Biochemist: The target is tryptophan 2,3-dioxygenase from Silvanigrellales: MKKNEIVYDDIVNIMVGDGKSDYELYLKTKELLSLQTNYSDLCNIDELHFQLVHQAEELFFKSLNHSLLEVNKYMLEKNTNRILSSFKRAHKAQASLLSTIELLYPMSPREYQDIRLKLGNGSGQDSPGFKSFLKIAPCLWRSYKAEYLDDNTENLHKIYNTEYKHCDAFIIAESFLEVDDYYNKFLYFHMKLIGRSIGLEAHSMKGNVVTNLTARIARSLFPELWDVRSKMTSEWGSQYGIVRDSLSENSRVN

The starting minibinder is: GGEDEEEELRRRFAIVNRLYARWFRAVDRLEDQGERGASPRLWALLERAARLLLRHIFAGPLDISEEEYEEFQRVLDAIEEELDR

Predicted starting complex, target first:
């Protein structure tokens, strides 16, 4: 027997564990680490990796969605410190989803095709985590509107006007924008994964077109928030865009 | 059977992959032509196709209705026509 040969059955058993320690019983690690397709039934080695990555994504989505539900609770209570701390947890879960997607990038298109065939009718739209996020986000916005804007989006304009102090409503709205920013990146990371999965070169992903498209799509989470910000930018730009004489001619006037 | 269903899945994945490839090639064409010349109509069509593509992340092609599939093709045809102008 070779000195350095790995005995797979022994290592696989160690990786799952016997489930008997307090740590393993509390966290249910034996169950968790046994949820993947048995080695003898894998279509290729990348299938185990694919399953593990997606299972981790569902757990991070659960943490994200739970944190957003806590944001909603604390908005109803007007507890700004807890709102912001719950958003911080949500944003870190979103960042973790991005890092987790990147684990799929090294898979070759050939191995990925075999996995897709076994997945059959499965799609990202069936993800409980993703579906829940898409339901929670607009509900969360409606609660913010009710609790901080008196159900009137014109009050959002006042919140973003620098004549108002950066009140709690401002800080909370900025946290919504950060959720949207992470969602934009999530869409972009998936577009990149799709392109890689069908063997296309990365040329289309190096320019700005895909980034602009994912930004347009991501704005649909909180369209009223974006609309107000765009309106204010346009209003400021109209003052900015007034054509004037050269700076040298204007330096003594006004 | 199982073999008939698997063959149908392979056929549908091949079709979906060709639609994805058409979309990415259209993006490459726009990148090469320069974004500044792209009409608002071209941007709206590219966004519509991107929404269809993202709807089916790791797509199950049997979940795509015949109408959605035809829409994806029509939108891609329109994109390619806009790029040819």
């Amino acid at each position: 027997m070779k000195k350095n040969e790995i005995v797979y059955d022994d290592i696989v058993n160690i990786m799952v564990g016997d489930g008997k320690s307090d740590y393993e019983l509390y966290l249910k690690t034996k169950e968790l680490l046994s949820l993947q397709t048995n080695y003898s039934d894998l279509c290729n080695i990348d299938e185990l990796h694919f399953q593990l990555v997606h299972q981790a994504e569902e757990l991070f989505f659960k943490s994200l969605n739970h944190s957003l539900l806590e944001v909603n609770k604390y908005m109803l209570e007007k507890n700004t410190n807890r709102i912001l701390s719950s958003f911080k947890r949500a944003h870190k879960a979103q960042a973790s989803l991005l890092s987790t997607i990147e684990l799929l990038y090294p898979m070759s298109p050939r191995e990925y095709q075999d996995i897709r065939l076994k997945l059959g009718n499965g799609s990202g739209q069936d993800s409980p985590g993703f579906k829940s996020f898409l339901k929670i986000a607009p509900c969360l916005w409606r609660s913010y509107k009710a609790e901080y804007l008196d159900d009137n989006t014109e009050n959002l304009h006042k919140i973003y006007n620098t004549e108002y102090k950066h009140c709690d409503a401002f800080i909370i709205a900025e946290s919504f924008l950060e959720v949207d920013d992470y969602y934009n990146k999530f869409l972009y990371f998936h577009m990149k994964l799709i392109g890689r999965s069908i063997g296309l070169e990365a040329h289309s992903m190096k320019g700005n077109v895909v980034t602009n498209l994912t930004a347009r799509i991501a704005r649909s989470l909180f369209p009223e928030l974006w609309d107000v910000r765009s309106k204010m930018t346009s209003e400021w730009g109209s003052q900015y865009g007034i054509v004037r004489d050269s700076l040298s001619e204007n330096s003594r006037v006004n | 059977g199982g073999e008939d269903e698997e063959e149908e899945l392979r056929r549908r994945f091949a079709i979906v992959n060709r639609l994805y490839a058409r979309w990415f090639r259209a993006v490459d064409r726009l990148e090469d032509q320069g974004e500044r010349g792209a009409s608002p109509r071209l941007w709206a069509l590219l966004e519509r196709a991107a929404r269809l593509l993202l709807r089916h992340i790791f797509a199950g092609p049997l979940d795509i209705s015949e109408e959605e599939y035809e829409e994806f093709q029509r939108v891609l045809d329109a994109i390619e026509e806009e790029l040819d102008r």

Where does it sit?

Structural biologist: Two binder helices lie against a mostly helical site, including target residues Arg116 to Gln125 and Phe186 to Ile217. Nothing here has been made or assayed; structures and outcomes alike are predictions. Residues numbered above 100 are the target's; the others are the binder's unless I say otherwise.

Biochemist: Round one puts lysine in place of Trp23, which rests on Met191, Val210 and Leu213, and methionine in place of Phe58, which touches the target's Phe50, His54, His190 and Leu193.

Structural biologist: The pair ranks lower, so the start remains our working design. Met58 lies against Gly124, Gln125 and Phe130, while Lys23 only grazes Met191 and Leu213. A charge probably suits that greasy patch poorly, though either replacement could be responsible.

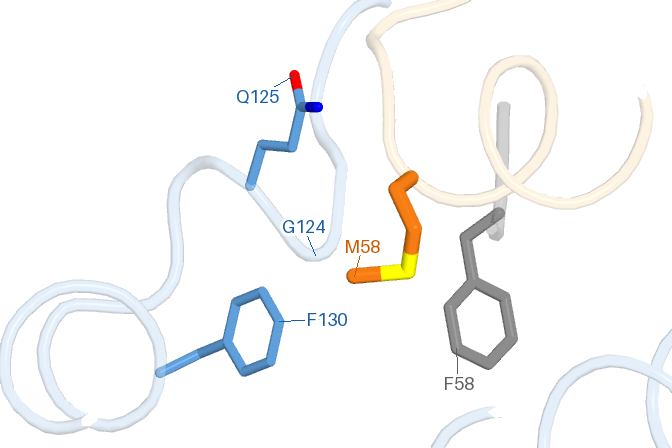
Methionine in place of Phe58 by Gly124, Gln125 and Phe130, with the old binder overlaid on the new pose; old side chains are gray, new ones orange and target residues blue. In every panel, a dashed line is a polar contact in that particular model; a bond that most other predictions lack is treated as absent in the text.

Biochemist: What about tyrosine in place of Phe24, which meets Met191, Ile194, Gly195 and Leu200, with valine in place of Leu62, a loop residue brushing Asn121?

Structural biologist: The ranking is about level, and neither is kept. Tyr24 hydrogen-bonds to the backbone of Met191 and Gly195, perhaps just repaying the cost of burying its hydroxyl. Val62 stays peripheral.

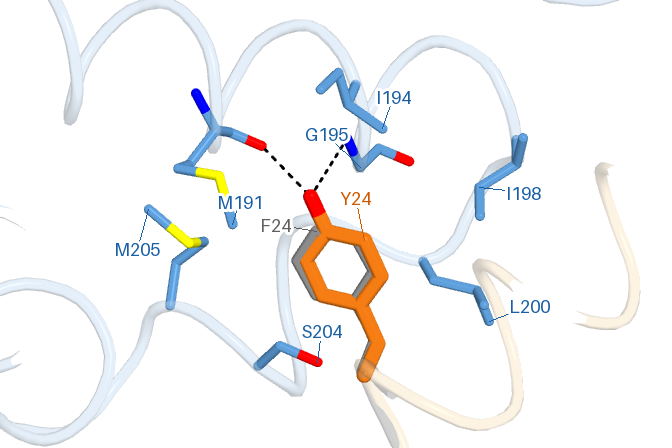
Tyrosine in place of Phe24, near Met191, Ile194, Gly195 and Leu200.

Biochemist: Next come serine in place of Glu47, which leans on Arg216 from the second helix, and isoleucine in place of Leu62.

Structural biologist: That is a large predicted loss. Both new residues hardly reach the target, and Asn17 loses its hydrogen bond to Arg116. I suspect short, neutral serine partners Arg216 poorly, but it isn't changed alone.

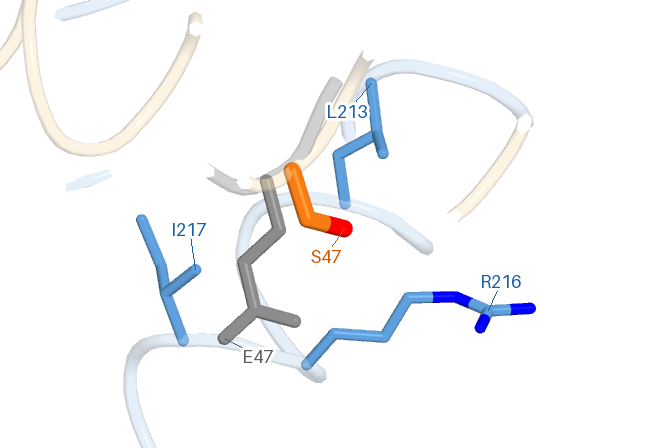
Serine in place of Glu47, with Leu213, Arg216 and Ile217.

Biochemist: And tryptophan in place of Phe58, the ring beside His190?

Structural biologist: Predicted binding is essentially unchanged, so phenylalanine stays. Trp58 touches Phe130, Phe186 and His190, and its backbone bonds to Ser123, Gly124 and Gln125. There seems to be room for a bigger ring, but no reward.

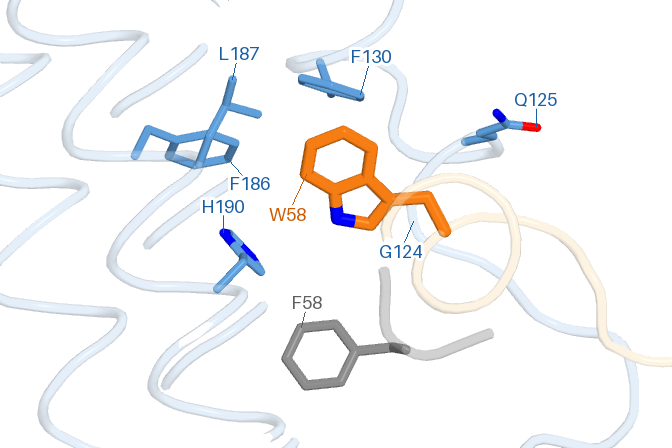
Tryptophan in place of Phe58 near Phe130, Phe186 and His190, with the old binder overlaid on the new pose.

Biochemist: Round five has leucine in place of Tyr20, which covers Ile194 and Ile198, and alanine in place of Leu53, which contacts Met191 and Ile194.

Structural biologist: It ranks far lower, with no reliable binding mode. Shrinking both residues plausibly uncovers Ile194 from two sides.

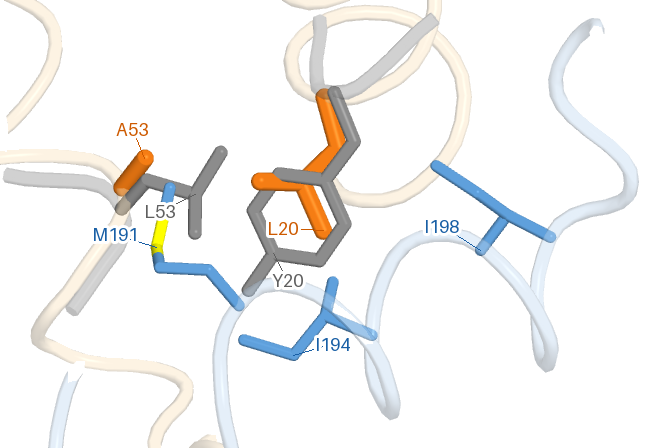
Leucine in place of Tyr20 and alanine in place of Leu53, by Met191, Ile194 and Ile198.

Biochemist: How about arginine in place of Leu9, which skims Leu117, Gly120 and Asn121, plus tyrosine in place of Trp23, over the Met191 patch?

Structural biologist: The modelled interface deteriorates. Arg9 settles against Leu117, but Tyr23 keeps only Met191. Like lysine, tyrosine may bring an unwelcome polar tip, although the arginine could also contribute.

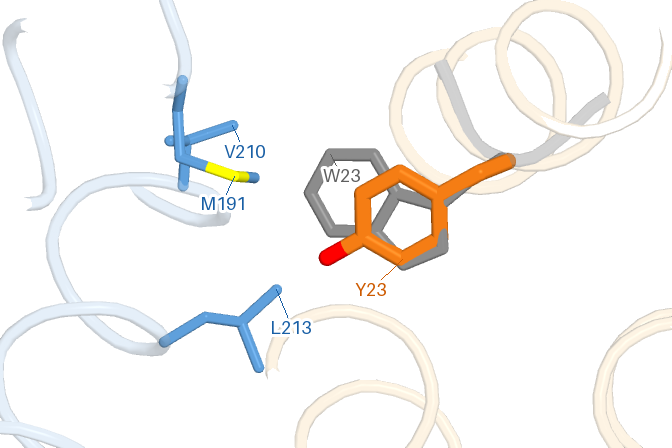
Tyrosine in place of Trp23, with Met191, Val210 and Leu213.

Biochemist: Then isoleucine in place of Leu30, a first-helix contact for Val209?

Structural biologist: This alone is predicted to diminish binding sharply, and the binder can't be placed with confidence. Isoleucine branches nearer the backbone, which may disturb the helix or its packing; one lost contact hardly explains so much.

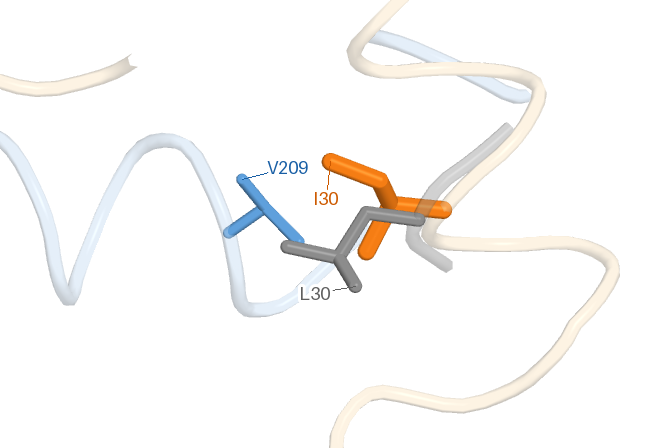
Isoleucine in place of Leu30, beside Val209.

Biochemist: Round eight brings leucine in place of Phe13, which lies on Arg116 and Leu117, and phenylalanine in place of Trp23, on Met191, Val210 and Leu213.

Structural biologist: Together they give a predicted gain and enter the working design. Leu13 keeps both partners, Phe23 holds Met191 and Leu213, and Val27 now reaches Val210. A compact, wholly nonpolar ring may suit position 23, but the credit can't be divided.

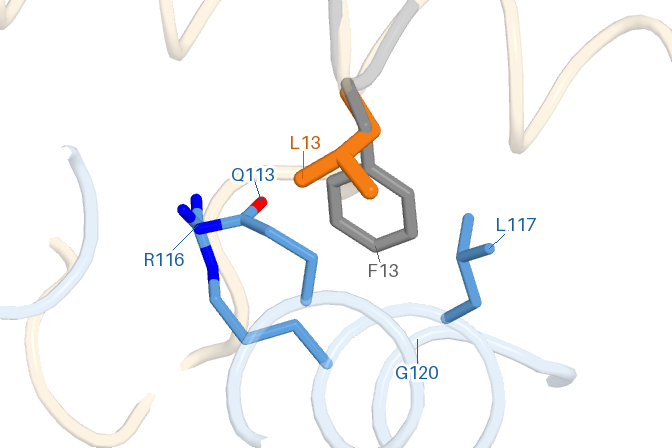
Leucine in place of Phe13, with Gln113, Arg116, Leu117 and Gly120.

Biochemist: From there, take arginine in place of Phe24, now against Ile194 and Gly195, and isoleucine in place of Leu54, against Leu187 and Met191.

Structural biologist: That version is predicted to bind much worse, and no dependable pose emerges. Forcing a charge into nonpolar surroundings is one possible cause; altered branching at 54 is another.

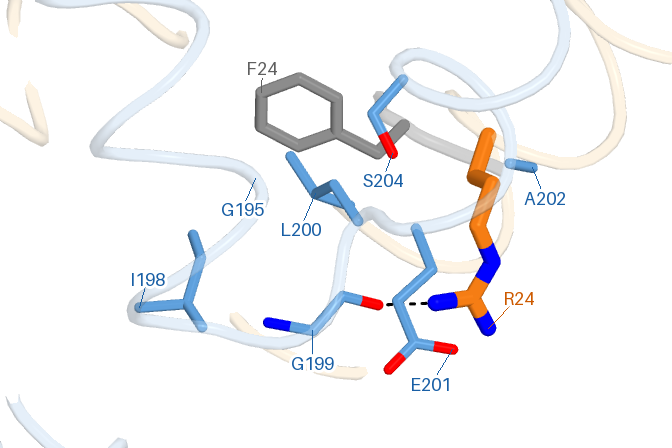
Arginine in place of Phe24, near Gly195, Ile198, Leu200 and Ser204.

Biochemist: At those same contacts, what of asparagine in place of Phe24 and valine in place of Leu54?

Structural biologist: Again the predicted loss is large and the placement uncertain. Both side chains are smaller, so they probably leave hydrophobic surface uncovered.

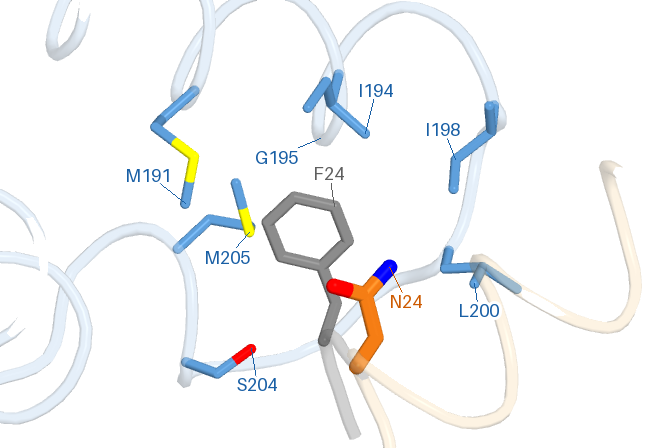
Asparagine in place of Phe24, near Met191, Ile194, Gly195 and Leu200.

Biochemist: Round eleven pairs serine in place of Glu47, now salt-bridged to Arg216, with isoleucine in place of Phe58, now on Ser127, Phe130 and Phe186.

Structural biologist: The modelled interface deteriorates badly. The salt bridge goes, and Ile58 gives up the aromatic partners for Gln125. Two steep drops share Ser47, which points toward keeping glutamate without proving it.

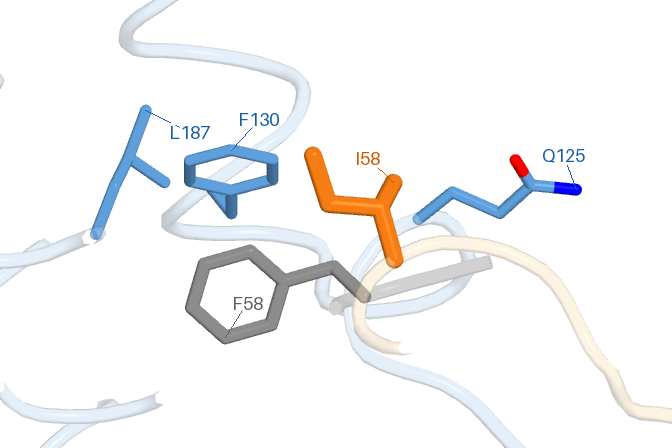
Isoleucine in place of Phe58 by Gln125, Phe130 and Leu187, with the old binder overlaid on the new pose.

Biochemist: What does aspartate in place of Leu54 do, next to Leu187 and Met191?

Structural biologist: It ranks far lower by itself, with no trustworthy pose. A carboxylate would likely have to shed water there and get little in return.

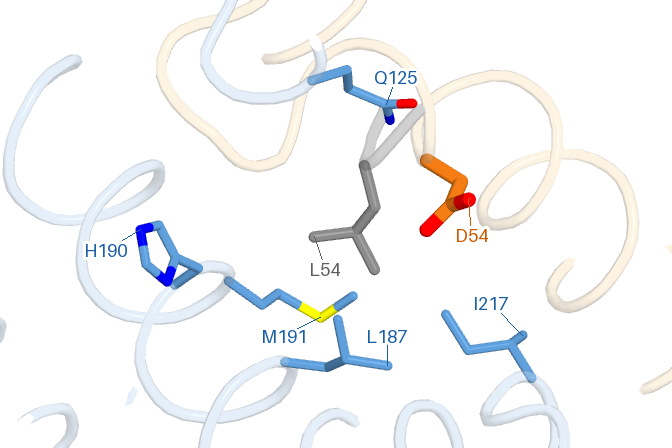
Aspartate in place of Leu54, near Leu187, His190, Met191 and Ile217.

Biochemist: Now asparagine in place of Val16, which just brushes Arg116, and phenylalanine in place of Leu53, which touches Ile194.

Structural biologist: The combination is predicted to boost binding, and both join the working design. Phe53 spans Met191 and Ile194, Leu54 reaches Ile217, and the binder's loop gains contacts with Asn121 and Ser123. Asn16 has no lasting partner. Fuller packing at 53 would fit the earlier loss with alanine, though neither round isolates it.

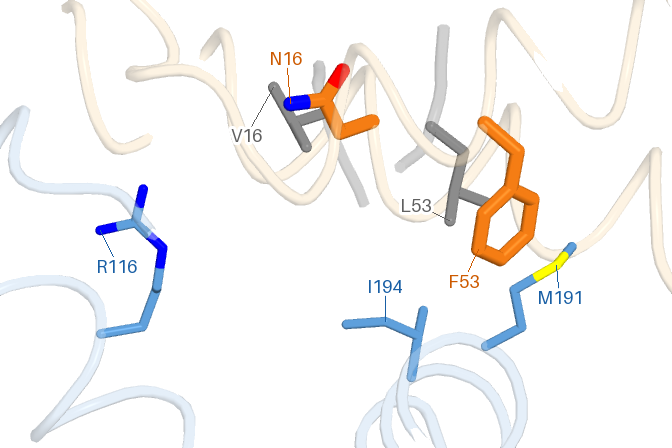
Phenylalanine in place of Leu53 and asparagine in place of Val16, with Arg116, Met191 and Ile194.

Biochemist: Consider histidine in place of Phe24, now meeting Gly195, Leu200, Ser204 and Met205, with serine in place of Pro61, which touches Arg116 and Asn121.

Structural biologist: Predicted binding falls steeply, leaving no convincing arrangement. Histidine's ring may be too small and polar, and losing proline could loosen the loop.

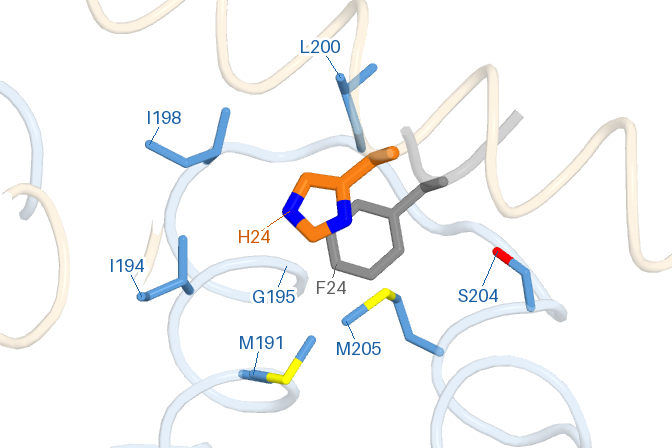
Histidine in place of Phe24, near Gly195, Leu200, Ser204 and Met205.

Biochemist: And phenylalanine in place of His56, a second-helix residue with no consistent target contact?

Structural biologist: It ranks higher and is kept. Phe56 has no regular contact either, so the interface doesn't explain the result. It might steady the binder's own fold.

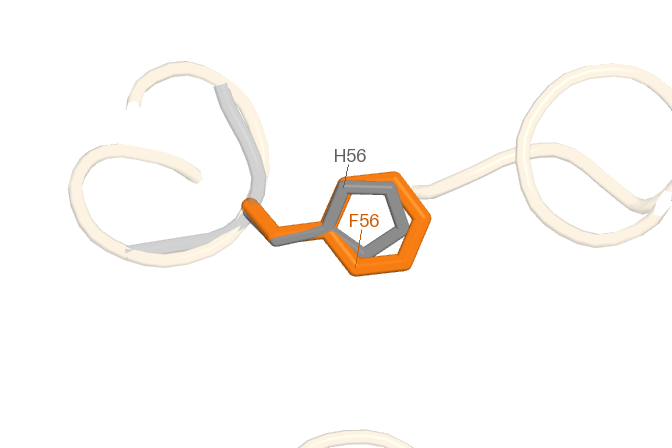
Phenylalanine in place of His56, with no target residue close enough to draw.

Biochemist: Which design comes out best overall?

Structural biologist: That one, carrying Leu13, Asn16, Phe23, Phe53 and Phe56. It ranks far higher than the start, with a confidently predicted interface: GGEDEEEELRRRLAINNRLYARFFRAVDRLEDQGERGASPRLWALLERAARLFLRFIFAGPLDISEEEYEEFQRVLDAIEEELDR

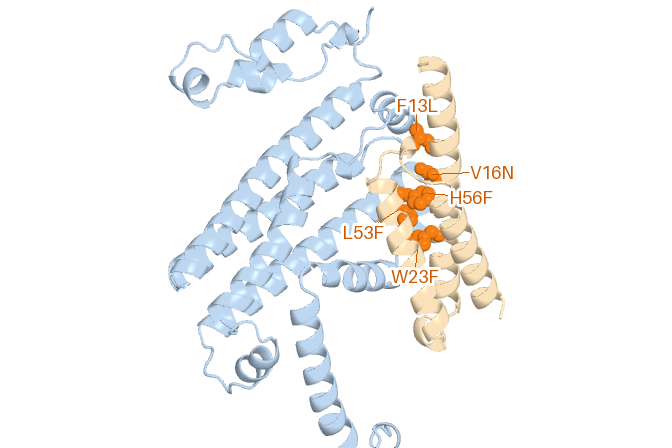
The final complex, with the target pale blue, the binder pale orange and the changed side chains as orange spheres.

Biochemist: So what does this target want from a binder?

Structural biologist: The predictions favor nonpolar cover over the target's Leu187, Met191, Ile194, Leu200 and Leu213, supplied by the binder's Tyr20, Phe23, Phe24, Phe53 and Leu54. Around that, they favor Leu30 on Val209, Leu13 on Leu117, glutamate at 47 facing Arg216, and an aromatic ring at 58 near Phe130 and Phe186. Phenylalanine also helps at 56, away from the interface.

They disfavor charged or smaller polar residues at 24, although tyrosine appears tolerated, along with lysine or tyrosine at 23 and shrinking 20 and 53 together. Those lessons rest on paired replacements. The clearest things to avoid, each changed alone, are aspartate at 54 and isoleucine at 30.